Client: My target is an archaeal winged helix-turn-helix transcriptional regulator: MKSHSVKRGENRDREILKYLAEQDWPVTTEMVAEKLGVSWNTAQTRLYKLMAEGKVRGRRVGRQNQWILSKNAKVDI

The starting nanobody is: EVQLLESGGGLVQPGGSLRLSCAASGRTSSILAMGWFRQAPGKGREFVATINWSGGSAYYGDSVKGRFTISRDNSKNTAYLQMNSLRAEDTAVYYCAAAALEVDSSDESEIYVYWGQGTQVTVSS

Co-folded model of the target and the binder:
Amino acid sequence: MKSHSVKRGENRDREILKYLAEQDWPVTTEMVAEKLGVSWNTAQTRLYKLMAEGKVRGRRVGRQNQWILSKNAKVDI
Amino acid sequence: EVQLLESGGGLVQPGGSLRLSCAASGRTSSILAMGWFRQAPGKGREFVATINWSGGSAYYGDSVKGRFTISRDNSKNTAYLQMNSLRAEDTAVYYCAAAALEVDSSDESEIYVYWGQGTQVTVSS
């Protein structure tokens, strides 16, 4: 069942996933932070959570983490 | 390449406390974050807490906020979950997870999630 009652934290997670789904290229933690209006650390902890849930994948390029949707992720937006 | 060993689970009465530990070994210098998830019988895996390895910023699931505290000890490559005010609904297998770089010496490396074996927490009177 699609969620019709979303807590604030889960709404931000959905926003991250929607943002990633709209991009052709991997996005950095900074880009996610700017999109959500939150700190780098907040964006980073949410991205790690989403990765542990199997919804995103990450890679380190230089000193930046880059993120994309997981191949098997289904975005429930 | 990262191995995780959980400890500290057990049986506790409602209102009690437990402290879980997750010790990392192997390529521990590649760890970027650690966290805890739990799975109760017949339910899906639920996010509990995560902590960034650099800087120690933490994030909590709504059901545990205010009761659980995640922390880390850099010198021991260990994350801890202090669980206070335990309730029957906290009964679950608790899994440690670590996000870490797949390889040591690349300009580009995948981030991989490693899982521990799980430790049972049972809250029962």
């Amino acid at each position: 069942m699609k969620s019709h009652s979303v807590k604030r934290g889960e709404n931000r997670d959905r926003e991250i996933l929607k943002y990633l789904a709209e991009q052709d290229w991997p996005v950095t933690t900074e880009m996610v932070a700017e999109k959500l209006g939150v700190s780098w650390n907040t964006a980073q902890t949410r991205l790690y959570k989403l990765m542990a849930e199997g919804k995103v994948r990450g890679r380190r390029v230089g000193r930046q983490n880059q993120w994309i949707l997981s191949k098997n992720a289904k975005v429930d937006i | 390449e990262v191995q995780l060993l959980e400890s500290g689970g057990g049986l506790v009465q409602p209102g009690g406390s437990l402290r879980l530990s997750c010790a990392a070994s192997g390529r521990t210098s590649s760890i970027l974050a650690m966290g805890w998830f739990r799975q109760a019988p017949g339910k899906g895996r639920e996010f509990v807490a995560t902590i960034n390895w650099s800087g120690g910023s933490a994030y909590y699931g709504d059901s545990v906020k205010g009761r659980f505290t995640i922390s880390r000890d850099n010198s021991k490559n260990t994350a801890y979950l202090q669980m206070n005010s335990l309730r029957a609904e906290d009964t679950a297998v608790y899994y440690c997870a670590a996000a870490a770089l797949e390889v040591d010496s690349s300009d580009e490396s995948e981030i991989y999630v490693y899982w521990g074996q799980g430790t049972q927490v049972t809250v029962s009177s």

Consultant: Every structure and outcome here is computed, and none comes from a binding measurement.

Client: Numbering each chain sequentially, in what direction, if any, would the binder edit E108T move predicted binding?

Consultant: Downward. In the starting design, our reference, Glu108 of CDR3 forms a salt bridge with the target's Arg59 and rests against Val61. Threonine is shorter and uncharged, and this design has no reliable pose. Losing the charge pair may be the cause.

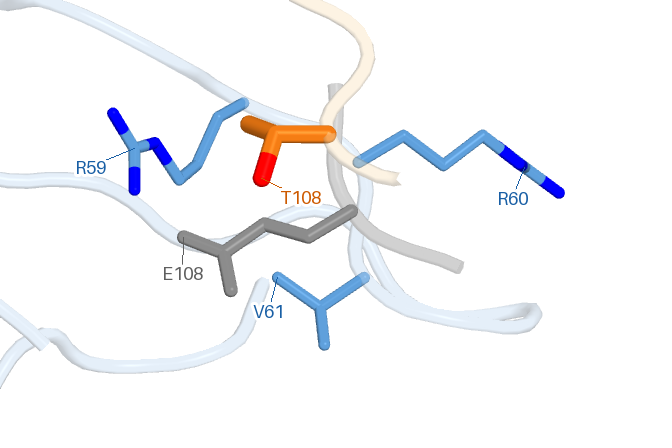
E108T beside target Arg59, Arg60 and Val61, with the old side chain gray, the new one orange and target residues blue. Only one of the repeated predictions is pictured each time, with dashes for its possible hydrogen bonds; the description keeps to bonds found in a majority of the models.

Client: Is L32V a predicted upgrade over the reference?

Consultant: No, it's a downgrade. Leu32 in CDR1 lies against Tyr48 on a target helix. Valine is also nonpolar but may be too short to reach that ring, although the pose is too uncertain to confirm it.

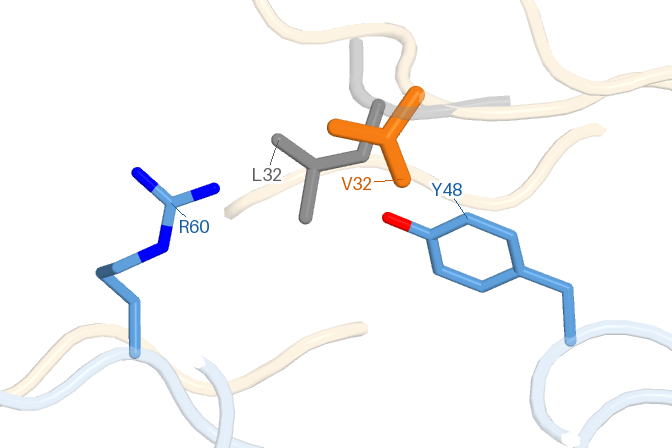
L32V with target Tyr48 and Arg60.

Client: Can you tell me whether D107N improves affinity?

Consultant: No, predicted affinity is steady. Asp107 in CDR3 makes a backbone-to-backbone hydrogen bond with Gly62 in a target loop, and asparagine keeps it. That bond needs no side-chain charge, which probably explains the tolerance. The reference stays.

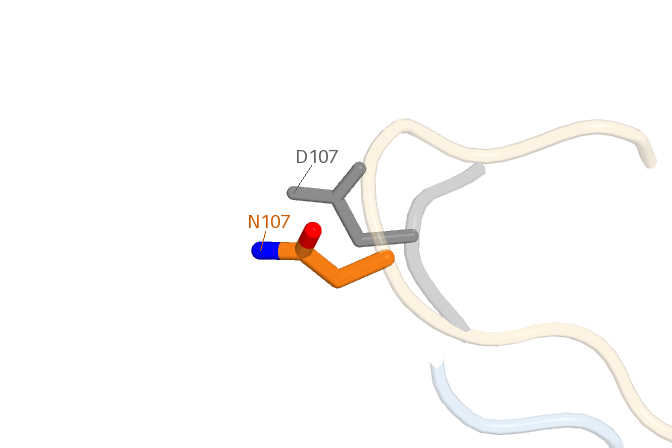
D107N, with no target residue close enough to draw.

Client: Explain whether E108T together with Y112V gains or loses affinity.

Consultant: It gains predicted affinity and becomes the reference. Thr108 gives up the salt bridge and only brushes the target's Arg59, Arg60 and Val61. Position 112, also in CDR3, has no lasting target contact as tyrosine or valine.

Since E108T alone is unfavorable, Y112V makes the difference in this pairing, though we don't have it on its own. The contacts don't explain the gain; perhaps the smaller, beta-branched valine helps CDR3 settle into a suitable shape.

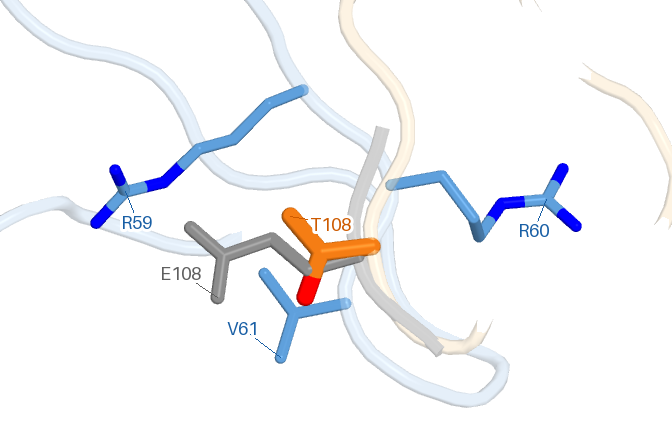
E108T with target Arg59, Arg60 and Val61.

Client: Indicate whether E102A raises, lowers or preserves binding.

Consultant: It lowers predicted binding. Glu102 in CDR3 has no persistent contact with the target, yet with alanine the binder cannot be placed confidently. No lost contact accounts for that. The glutamate might support the loop, or suit the positive charge of this arginine-rich target.

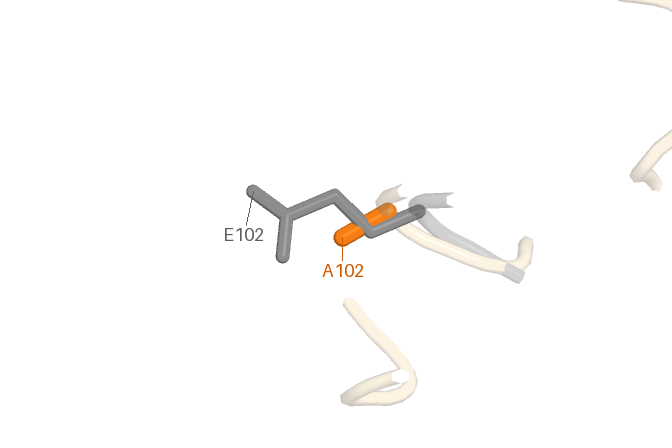
E102A, with no target residue within drawing range.

Client: Which way would M34Q with Y59M move binding?

Consultant: Neither way; predicted binding stays put, and so does the reference. Position 34 in CDR1 makes no regular target contact before or after. Tyr59 in CDR2 hydrogen-bonds to the target's Arg46 and the backbone of Gly9, and lies against both residues and Lys49. Methionine trades this for packing against Thr45 and Arg46, while the binder's Asp62 loses touch with target Lys7. Nonpolar contact may compensate for the missing hydrogen bonds, but the two edits could also offset each other.

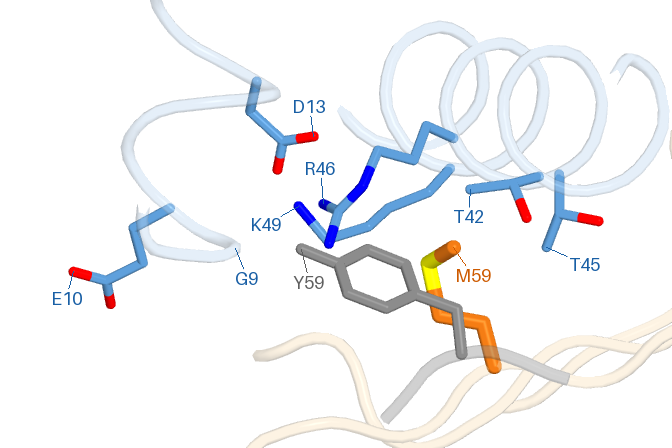
Y59M with target Gly9, Thr45, Arg46, Lys49 and their neighbors.

Client: Is E110Y an upgrade?

Consultant: No, it's a large predicted downgrade. Glu110 in CDR3 forms a salt bridge with Arg57 on a target strand. Tyrosine replaces the negative charge with a bulky ring, and no dependable pose emerges. I infer that this charge pair helps anchor the loop, though the added bulk could also matter.

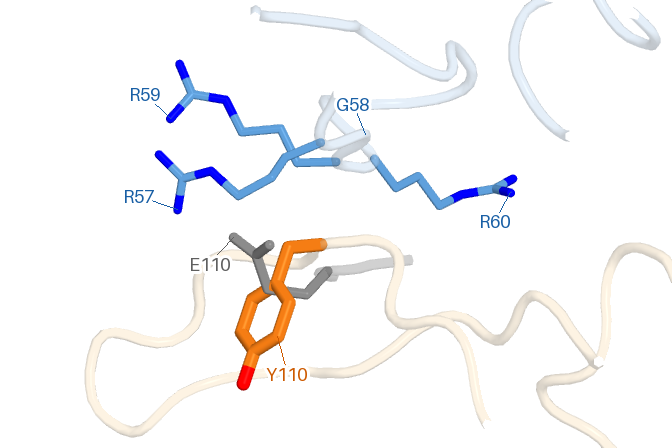
E110Y with target Arg57, Gly58, Arg59 and Arg60.

Client: Does combining N52T and S57L improve affinity?

Consultant: No, predicted affinity drops. Both sit in CDR2. Asn52 hydrogen-bonds to the backbone of the target's Asn41 and leans on Thr45, whereas threonine loses the bond and only grazes Thr45. Ser57 lightly touches those two target residues, and leucine sits more firmly against Asn41. The binder's Tyr59 also loses contact with target Lys49. The new packing may not repay these losses, but neither edit can be blamed alone.

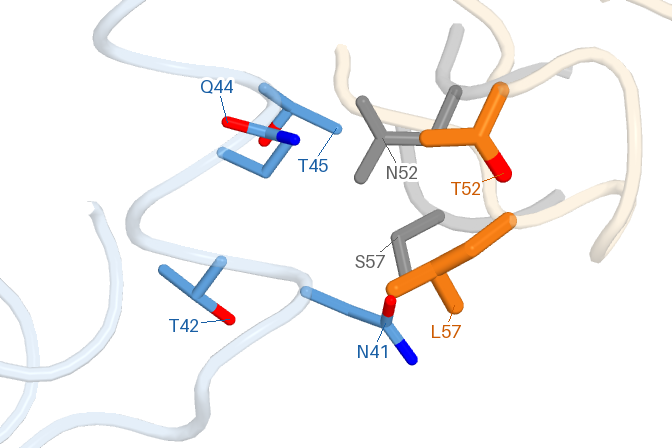
N52T and S57L with target Asn41, Thr42, Gln44 and Thr45.

Client: Does the A97I design gain or lose affinity against the reference?

Consultant: It gains in the prediction, so A97I is carried forward. Ala97, at the base of CDR3, has no sustained target contact, while isoleucine just reaches Ala52 on the target helix. Elsewhere, the binder's Ser57 gains a hydrogen bond to target Asn41, and its Asp62 loses contact with Lys7. With so little direct contact, the larger nonpolar side chain may work partly by adjusting how the binder sits.

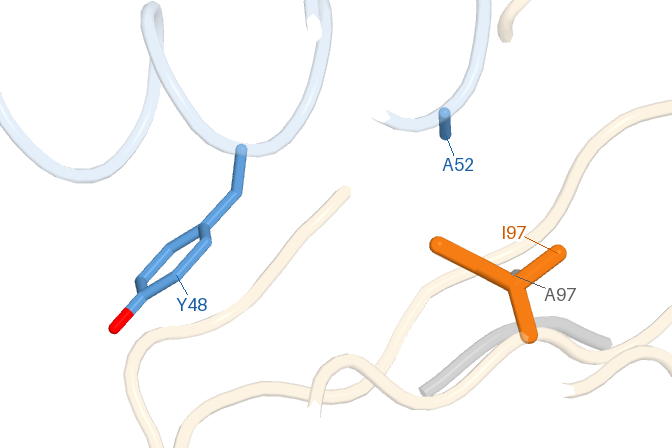
A97I with target Tyr48 and Ala52.

Client: Does V113L raise, lower or preserve binding?

Consultant: It lowers modelled binding. Val113 in CDR3 sits against the target's Met51 and Ala52, and leucine touches the same pair, so the contacts leave the drop unexplained. Compact valine may fit this nonpolar patch better, or its branching may favor an extended backbone.

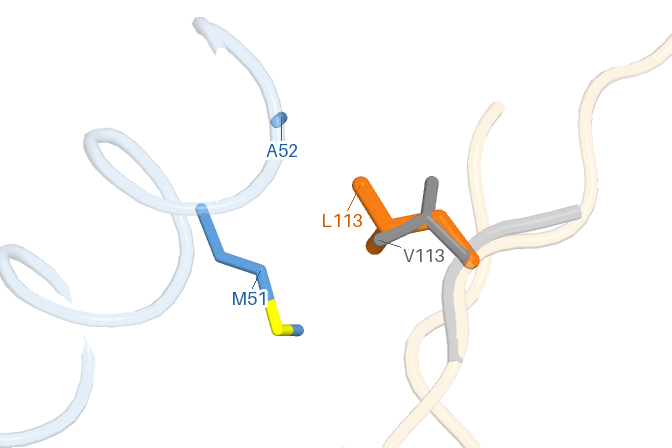
V113L with target Met51 and Ala52.

Client: In what direction would Y59H move binding?

Consultant: Downward, by prediction. In this reference, the binder's Tyr59 hydrogen-bonds to target Arg46 and rests against Arg46 and Lys49. Histidine instead contacts Thr42 and Thr45, with a hydrogen bond to Thr45. The methionine design keeps contact with Arg46 and holds level, albeit with a second edit, so reach and nonpolar surface may count for more here than simply having a hydrogen bond.

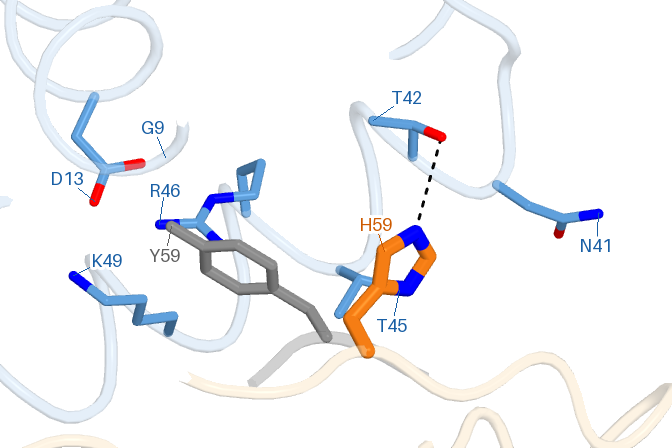
Y59H with target Thr42, Thr45, Arg46, Lys49 and their neighbors.

Client: Is A33Q an upgrade over the reference?

Consultant: No, it's a computed downgrade. Ala33 in CDR1 sits against the target's Tyr48. Glutamine retains that contact but adds no hydrogen bond, and the binder's Tyr59 comes away from target Lys49. A longer, polar side chain may crowd this spot and shift the neighboring loop.

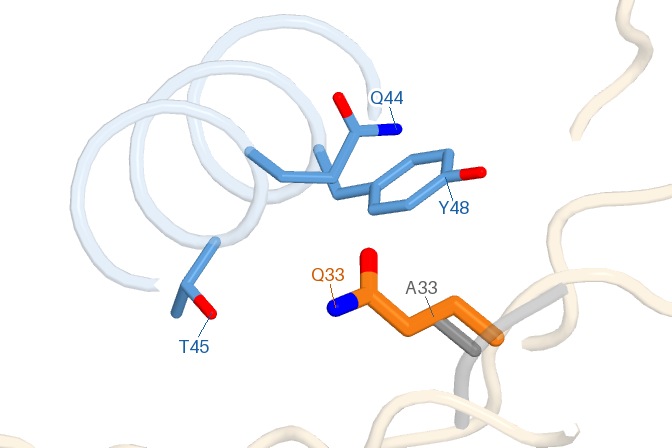
A33Q with target Gln44, Thr45 and Tyr48.

Client: Can you tell me whether A99W improves affinity?

Consultant: Yes, predicted affinity improves greatly, and this becomes the reference. Ala99 in CDR3 touches only the target's Tyr48. Tryptophan covers both Tyr48 and Ala52 and hydrogen-bonds to the backbone of Tyr48. Its broad ring and NH donor appear to suit this helix face well. The gain comes even though the binder's Leu32 largely leaves Tyr48 and its Ser57 loses both the hydrogen bond and the packing with Asn41.

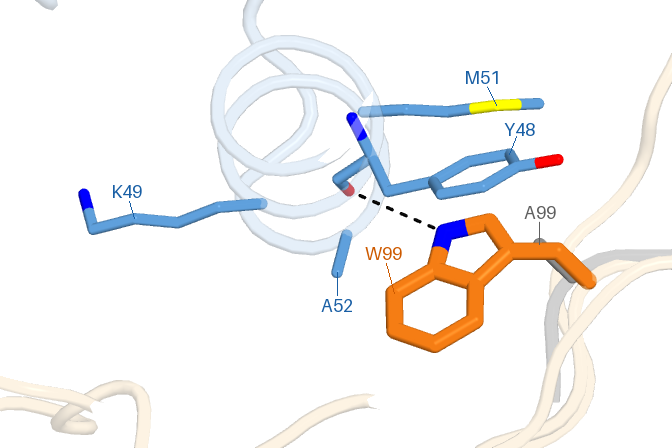
A99W with target Tyr48, Lys49, Met51 and Ala52.

Client: Explain whether V103P with S106R gains or loses affinity.

Consultant: Neither; predicted affinity is conserved, and the pair is not kept. Neither CDR3 position engages the target consistently, before or after. That is probably why this stretch accepts a rigid proline and a positively charged arginine together.

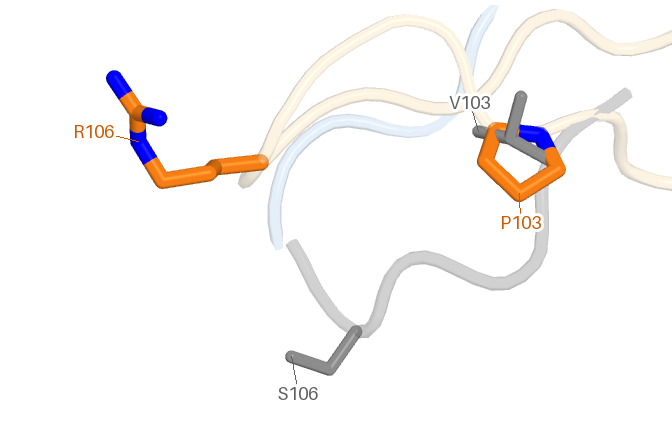
V103P and S106R, with the old binder laid onto the new pose and no target residue near enough to draw.

Client: Indicate whether A100G raises, lowers or preserves binding.

Consultant: It preserves predicted binding. Although it adjoins Trp99 in CDR3, position 100 makes no stable target contact as alanine or glycine. Removing the methyl group and freeing the backbone seems to matter little, and the reference keeps alanine.

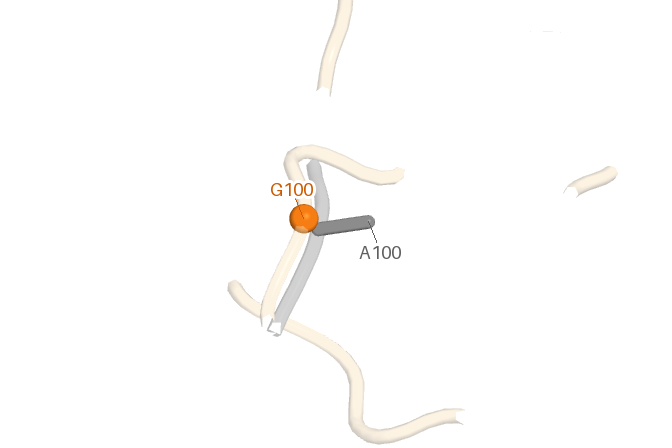
A100G, with no target residue in drawing range.

Client: Which way would L32W move binding?

Consultant: Sharply downward in the prediction. The binder's Leu32 now only skims the target's Tyr48 and Arg60. Tryptophan presses against Arg60 and Asn65 on the strands, so the added contact is no benefit in itself. The ring may intrude where CDR3 meets Arg60. With valine also unfavorable in the starting design, leucine's intermediate size seems to suit this position.

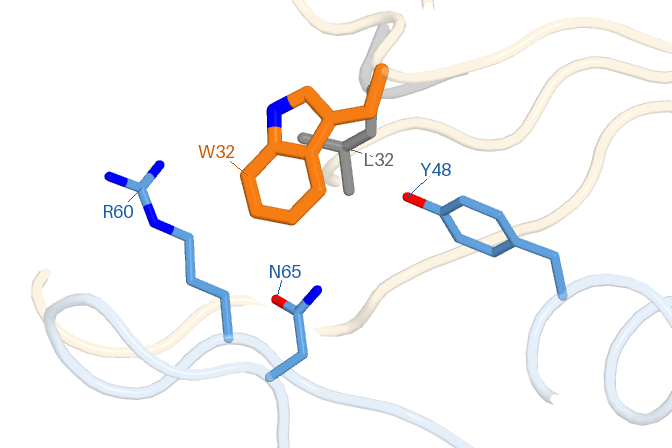
L32W with target Tyr48, Arg60 and Asn65.

Client: Is V103P alone an upgrade?

Consultant: No, it's predicted to be a sideways move, and it isn't kept. Neither valine nor proline at 103 holds a contact with the target. The binder's Asp107 loses its backbone hydrogen bond to target Gly62, which suggests that this bond is dispensable in the current design.

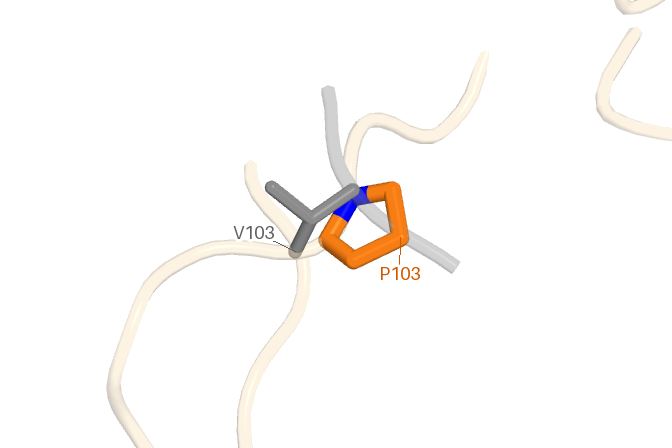
V103P, with no target residue close enough to show.

Client: Which design is best overall?

Consultant: The one carrying A97I, A99W, E108T and Y112V, all in CDR3. It has a confidently modelled interface and is predicted to bind far better than the start. Its sequence is: EVQLLESGGGLVQPGGSLRLSCAASGRTSSILAMGWFRQAPGKGREFVATINWSGGSAYYGDSVKGRFTISRDNSKNTAYLQMNSLRAEDTAVYYCIAWALEVDSSDTSEIVVYWGQGTQVTVSS

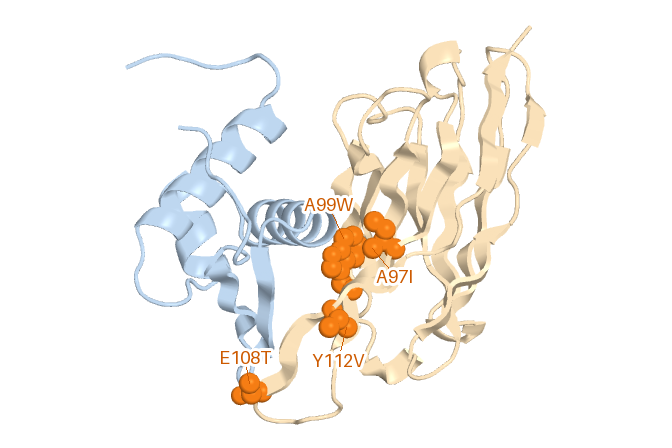
The whole final complex, with the target pale blue, the binder pale orange and side chains that differ from the start as orange spheres.

Client: What does this target want from a binder?

Consultant: The predictions favor a largely nonpolar cover for the target's helical surface from Tyr48 to Glu53. On the binder, that means a large aromatic hydrogen-bond donor at 99, as tryptophan provides, with small Ala33 against Tyr48, compact Val113 against Met51 and Ala52, and isoleucine at 97. The framework residues Phe37, Phe47 and Trp115 complete the cover, though no edit tests them. In CDR2, Tyr59 finishes against the target's Asn41 and Thr45, hydrogen-bonded to Asn41.

Along the target's strands, the predictions favor backbone pairing supported by packing and a well-placed negative charge. The binder's Ser109 and Ile111 pair with target Arg60 and Gly58, Ile111 also lies against Met51, Arg59, Asn65 and Trp67, and Leu101 rests on Arg60. Glu110 supplies the salt bridge to Arg57. Glu102 is worth keeping too, while binder positions 100, 103, 106 and 107 tolerate the changes tried.

The predictions argue against removing the acid at 102 or 110, using threonine at 108 without Val112, and replacing Leu32 with something smaller or much larger. They also disfavor glutamine at 33, histidine at 59, leucine at 113 and the N52T and S57L pair. Extra bulk pays off at 97 and 99, where the target helix appears to have room for it.